Reshaping an antibody interface with a Micrococcaceae peptidase

The surface that this antibody Fv covers on a Micrococcaceae peptidase combines acidic helices, a short, largely nonpolar strand and neighboring loops, with several arginines among them. Every structure and binding outcome described here is a computed prediction, not a measurement.

Target: MSPGAERRNQRVEQIMWEVVDRLFETWADELQGINFAVRTAPTSASLERATARGETVPLGVATVRQERRNPHRSTRHVVLFRRPIETSAVDEHHLAHIVADVVIELVSEFLNVPPEEIDPIYGTGPHR

Starting Fv: VH: EVQLVESGGGLVQPGGSLRLSCAASGFTFNEYLMNWVRQAPGKGLEWVSWILKRGSPKYYADSVKGRFTISRDNAKNSLSLQMNSLRDEDTAVYYCARNERGRGKRGAGVWGQGTTVTVSS VL: DIQMTQSPSSVSASVGDRVTITCRASQGIRKYLAWYQQKPGKAPKFLIYAASNLHSGVPSRFSGSGSGTDFTLTISSLQPEDFATYYCLQTIYDPNTFGGGTKVEIK

Predicted starting complex, target first:
Amino acid sequence: MSPGAERRNQRVEQIMWEVVDRLFETWADELQGINFAVRTAPTSASLERATARGETVPLGVATVRQERRNPHRSTRHVVLFRRPIETSAVDEHHLAHIVADVVIELVSEFLNVPPEEIDPIYGTGPHR
Amino acid sequence: EVQLVESGGGLVQPGGSLRLSCAASGFTFNEYLMNWVRQAPGKGLEWVSWILKRGSPKYYADSVKGRFTISRDNAKNSLSLQMNSLRDEDTAVYYCARNERGRGKRGAGVWGQGTTVTVSS
Amino acid sequence: DIQMTQSPSSVSASVGDRVTITCRASQGIRKYLAWYQQKPGKAPKFLIYAASNLHSGVPSRFSGSGSGTDFTLTISSLQPEDFATYYCLQTIYDPNTFGGGTKVEIK
């Protein structure tokens, strides 16, 4: 992987954590038990789910995983897919807004609130 | 007024199947996480399954995983539980429950009246 | 799964008594504990969320406290309508798990 590609890989994760930190200022209680991660590409399950819903390639997923070895751990995960996100962005500013919108959308699936109520920045940036 | 009404309970033999339904009214159904909770006769409450607003992902207690399927139809304001390979220990009152909305609120605040499933020979 | 242990399993009390019910989690759950009231043949009724916050319409004689692993529900002056079974529920880890219940009955 080239140095530039490695820097872009880390940038999506950095933006994700900045968004998550901001959300914790308001939604700390609601976010308890949700784990956040970045993966390079969608899983087969995520692609199948998107196809079943008639959706394009997913930029992330809200999923539930039950740890067989330690079932008392949180099973809720928000996972961003770096490559589809990077492909959707035309520049760094656009990338930051896409990541923020994706995080907020996925978090809203676990919270009982719509994305607009989670963060007023949602949907205010360039369209993807 | 917010209401949840379960139906579909009954008497079934071990190994049989039942489909429970929950009709929701008085609120915007597709904005809420929904749950099934059961209570065996003379026993405590057990959280069986929950489902996110768009129908996925879903969660199942280990005791029912692989046998029960939770689903929702947001166009019809309905929640369902398909129960297959039923066992005696699945005998219970099954409640449909809606998670509360609001900052800091974690828990189900709206419950249906329950529907009784009896699994016996 | 997180085990929730309630004590006592039952308590006999008179109208006007102060009743205290405890709930212990098998590992830390911070403040994410709810309390429910259930009468025979009825669905559970949501009483308290986040250890100490009363749900809408719940009388002020009910109060909750605790954090971490140890929690209490207190009824300051028991009323006839309070004879019921009370359940705690941890709400942070999946599956959410109920305590075994505490039956409050007439002495």

Antibody residues carry H: or L: for the heavy or light chain and are numbered sequentially along each; target residues have no prefix. Each mutant is built from and compared with the reference, the best design so far.

The first mutant is L:K31N + L:Y93F. L:K31 forms a salt bridge with D29, while L:Y93 only grazes H72. The predicted effect is strongly negative, and no reliable binding arrangement emerges. The substitutions remove a charge and a hydroxyl, but their effects cannot be separated.

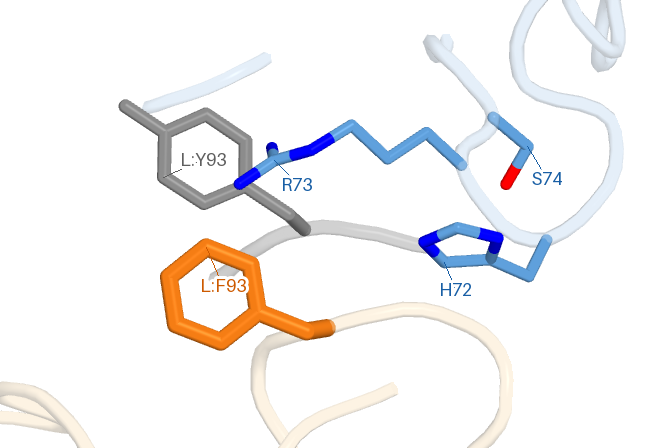
L:Y93F beside H72, R73 and S74, with the old side chain gray, the new one orange and target residues blue. The close-ups each come from a single predicted structure, whose polar contacts are dashed; a bond that most other predictions lack is treated as absent in the text.

In H:L33R + H:R103K, the original leucine lies against F110 and N112, and the arginine rests on T26 and W27, hydrogen bonding to the T26 backbone. The pair is predicted to be severely damaging. The Fv cannot be placed with confidence, so new contacts offer no explanation.

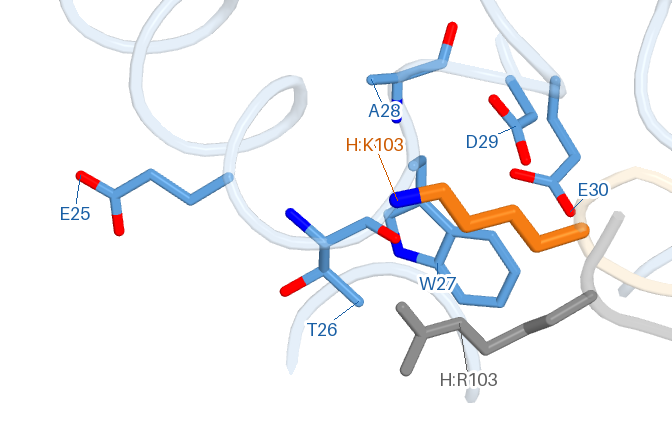
H:R103K overlaid on the reference pose, near target residues E25 through E30.

L:K31N + L:I92S replaces the lysine paired with D29 and an isoleucine touching Q32. The predicted effect is positive, and this mutant becomes the reference. Neither new residue holds a steady contact, but H:P57 now reaches F110, H:Y59 meets V64, and the H:Y60 backbone bonds to Q66, while hydrogen bonds to N112 and Q32 are lost elsewhere. Loosening the light chain may let the heavy chain settle against the strand. Evidently the L:K31 salt bridge is dispensable.

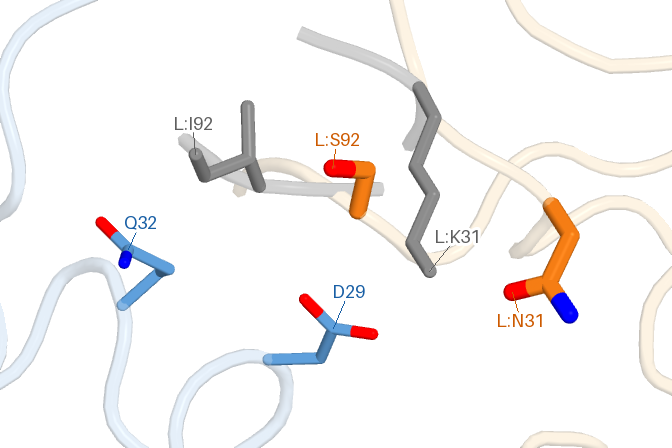
L:I92S and L:K31N with target D29 and Q32.

Next comes H:P57V + H:N99H. The proline nestles among A62, T63, V64 and F110, whereas the asparagine just brushes N112. The change is predicted to be highly damaging and yields no dependable complex. Losing proline's backbone constraint or fitting in a larger histidine could be responsible.

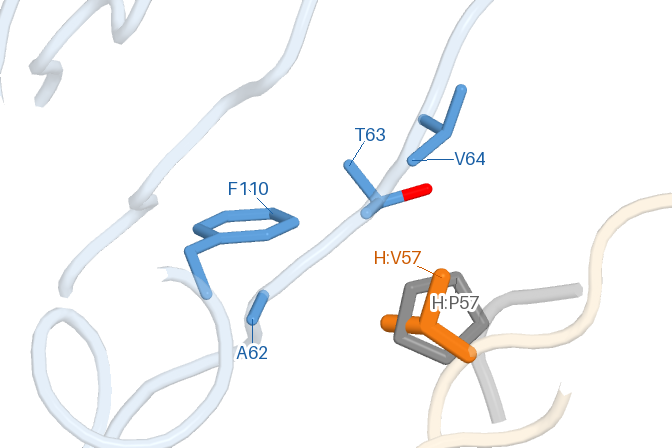
H:P57V with target A62, T63, V64 and F110.

H:R54N + H:R103K + L:Y93F alters two salt-bridging residues: H:R54 pairs with E55 and E109, and H:R103 now pairs with E30. L:Y93 has no lasting contact. A large negative effect is predicted, with no convincing pose. Weaker pairing with the acidic surface is a plausible cause.

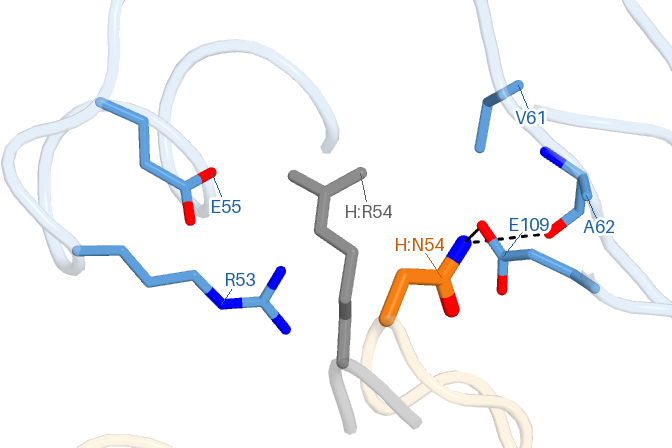
H:R54N near target R53, E55 and E109.

In H:L33R + H:K58I + L:S92L, the outgoing residues contribute little contact: H:L33 now skims N112, H:K58 skims V64, and L:S92 has no regular partner. The combination is predicted to be very damaging. Its placement is uncertain, and those sparse contacts do not explain the loss.

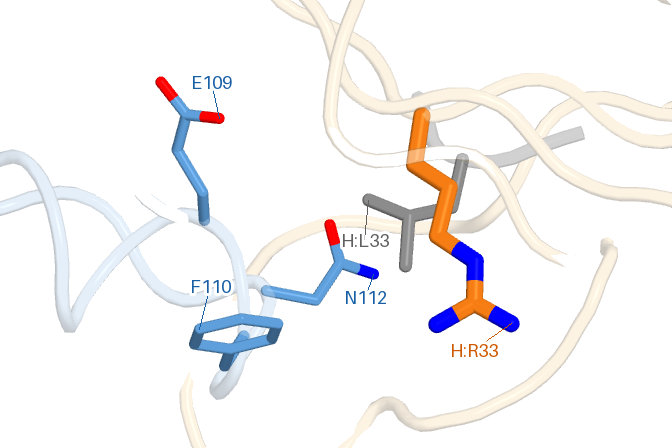
H:L33R near target E109, F110 and N112.

H:L33R + H:R103K returns on the current reference, where the leucine sits at the edge of N112 and the arginine engages T26, W27 and E30. Again the predicted effect is strongly negative, without a reliable pose. Lysine preserves charge, so if H:103 is responsible, arginine's flat guanidinium group and its hydrogen bonding probably matter.

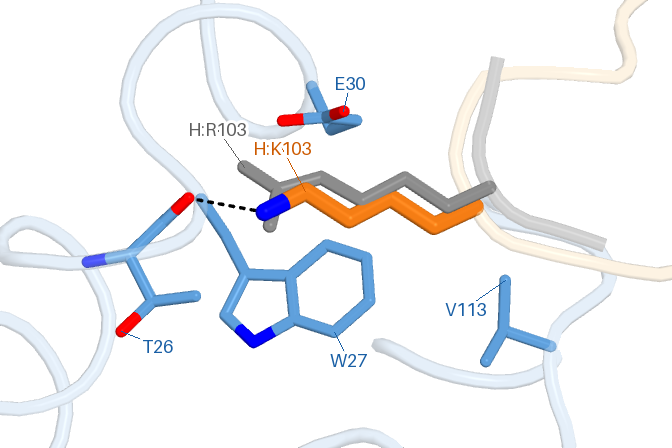
H:R103K with target T26, W27, E30 and V113.

H:S56D + H:R101Y + H:R103S replaces a serine bonded to R53, an arginine lying along N112 and P114, and the arginine at T26, W27 and E30. It is predicted to be severely damaging, leaving the complex unresolved. Removing two positive charges and adding a negative one may suit this acidic site poorly.

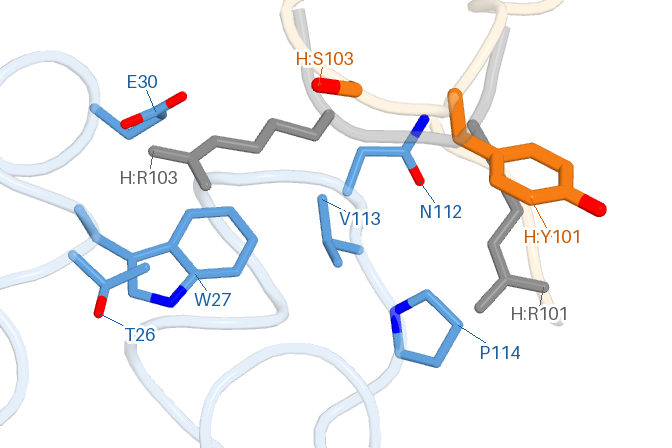
H:R103S and H:R101Y overlaid on the reference pose, near target W27, E30, N112 and P114.

H:R103Y + L:D94E changes the salt-bridge partners of E30 and R76, respectively. The predicted effect is large and negative, and no credible pose results. Tyrosine offers a flat face without arginine's charge, while the longer glutamate may misplace its carboxylate.

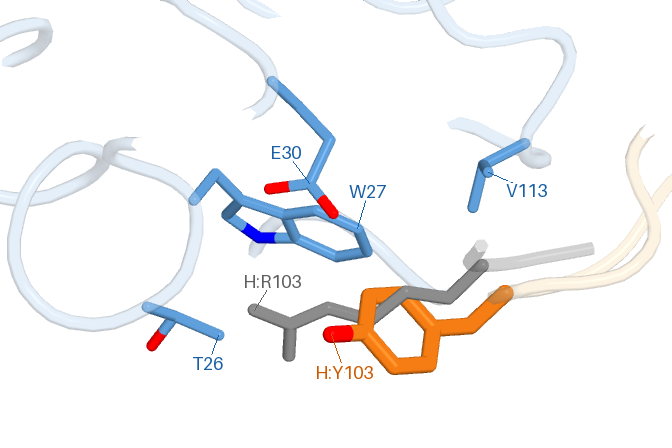
H:R103Y with target T26, W27, E30 and V113.

In H:Y59S + H:R103M + L:Y32N, the heavy-chain tyrosine covers V64 and Q66, the arginine holds T26, W27 and E30, and the light-chain tyrosine bonds to the D29 backbone. This mutant is also predicted to be highly damaging, with no trustworthy placement. Methionine cannot form a salt bridge, and serine offers little packing surface; either could contribute.

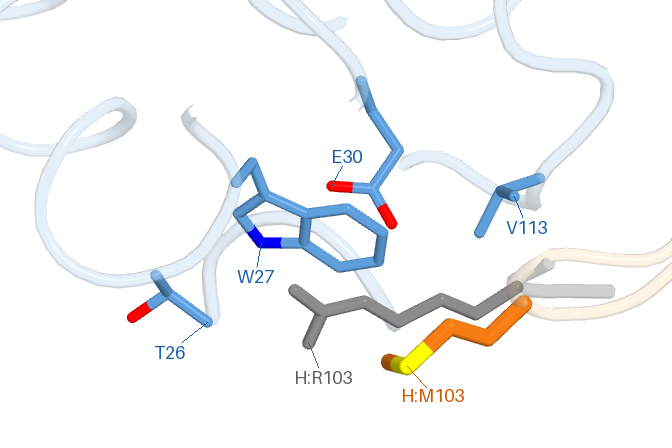
H:R103M overlaid on the reference pose, with target T26, W27, E30 and V113.

H:L33R + H:G55A + L:Y32N changes residues that respectively graze N112, graze R53 and bond to the D29 backbone. It is predicted to be advantageous, and all three substitutions pass into the reference. L:N32 keeps the backbone bond, H:A55 has no steady contact, and H:R33 sits near the like-charged R76, as does H:R106. New hydrogen bonds join H:R106 to E30 and L:D1 to H72, while some packing on V64 and P114 disappears. These contacts do not clearly explain the gain. They do show that H:R33 can be accommodated, which casts more suspicion on its earlier partner H:R103K, although the backgrounds differ.

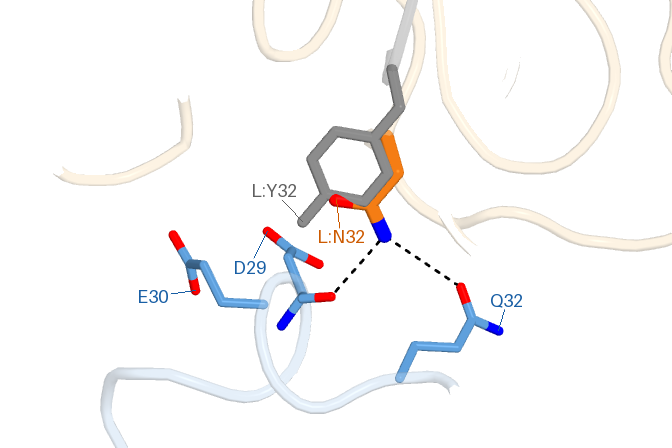
L:Y32N with target D29, E30 and Q32.

H:P57A + L:Y93F replaces the proline against A62, T63, V64 and F110, and a tyrosine that now bonds to Q32 and touches G33. The predicted effect is positive, making this the reference. The pose shifts: H:A57 retains T63 and V64, L:F93 makes no consistent contact, and H:S56 bonds to the A62 backbone. H:K53 gains packing on E109, H:R101 regains P114, and H:R106 leaves both E30 and R76. Alanine may permit a fit that branched valine does not, but neither is tested alone. L:Y93F, present in two earlier losses, is evidently acceptable in this setting.

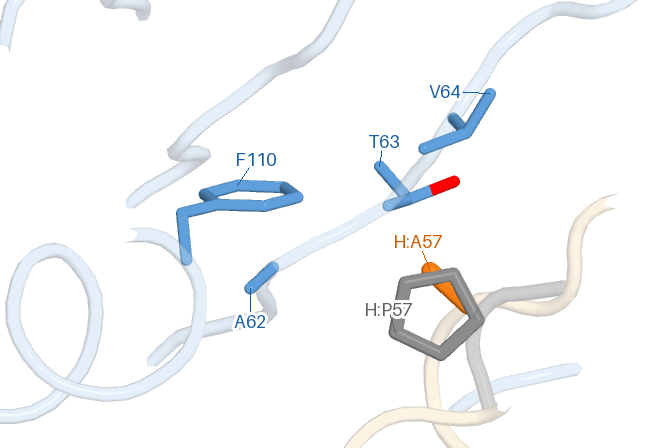
H:P57A with target A62, T63, V64 and F110.

H:R101T + L:R30L exchanges the arginine on N112 and P114 and another paired with D29. The pair is predicted to be tolerated, with essentially no change, and the reference stands. H:T101 bonds to the N112 backbone, L:L30 lies against D29 and Q32, and H:W50 gains R76 and F110. These contacts may offset those lost.

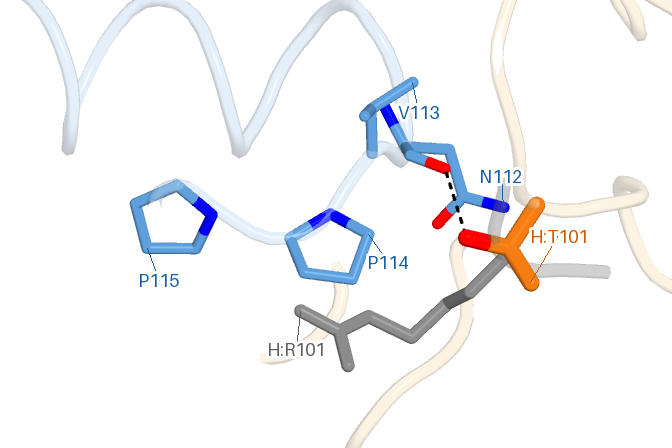
H:R101T beside target N112, V113, P114 and P115.

In H:K53R + H:S56G, the lysine pairs with E105 and leans on E109, while the serine bonds to the A62 backbone. The predicted effect is strongly negative. H:R53 instead pairs with E109 and bonds to S108, and H:G56 scarcely reaches R49, A62 and T63. The new interactions apparently fail to replace the old ones, and glycine may also loosen the loop.

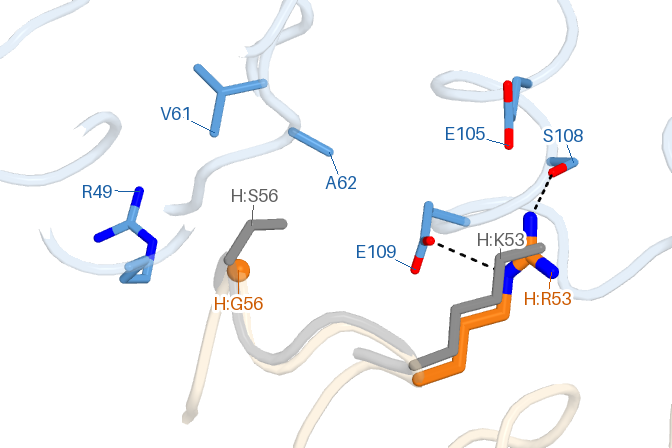
H:K53R and H:S56G near target R49, A62, E105, S108 and E109.

The best design overall is therefore H:L33R + H:G55A + H:P57A + L:K31N + L:Y32N + L:I92S + L:Y93F. Its predicted advantage over the start is large, though confidence in its modelled interface is moderate.

Final Fv: VH: EVQLVESGGGLVQPGGSLRLSCAASGFTFNEYRMNWVRQAPGKGLEWVSWILKRASAKYYADSVKGRFTISRDNAKNSLSLQMNSLRDEDTAVYYCARNERGRGKRGAGVWGQGTTVTVSS VL: DIQMTQSPSSVSASVGDRVTITCRASQGIRNNLAWYQQKPGKAPKFLIYAASNLHSGVPSRFSGSGSGTDFTLTISSLQPEDFATYYCLQTSFDPNTFGGGTKVEIK

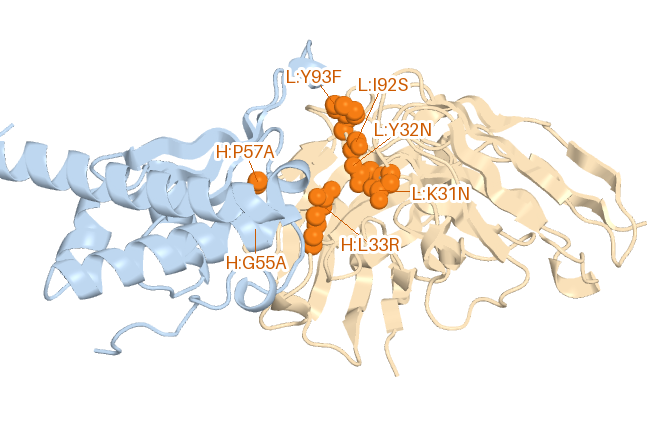
The final complex, with the target pale blue, the binder pale orange and side chains that differ from the start as orange spheres.

Against this target, the predictions favor positive side chains facing the acidic helices: H:K53 and H:R54 at E105 and E109, and H:R103 at T26, W27 and E30. Every mutant replacing H:R103 fares much worse, even with lysine, although each carries other substitutions too. Nonpolar contacts come from H:W50 and the small H:A57 on the strand and from H:L52 at F110. H:S56 bonds to the strand's backbone, H:Y59 covers Q66, the backbones of H:E100 and H:G102 hold N112, and acidic L:D94 answers R76.

The predictions allow more freedom at H:101 and L:30, and favor smaller polar residues at L:31, L:32 and L:92 in the combinations tried. They argue against stripping charge from H:54 or H:103, and against assuming that lysine and arginine are interchangeable at the acidic helices.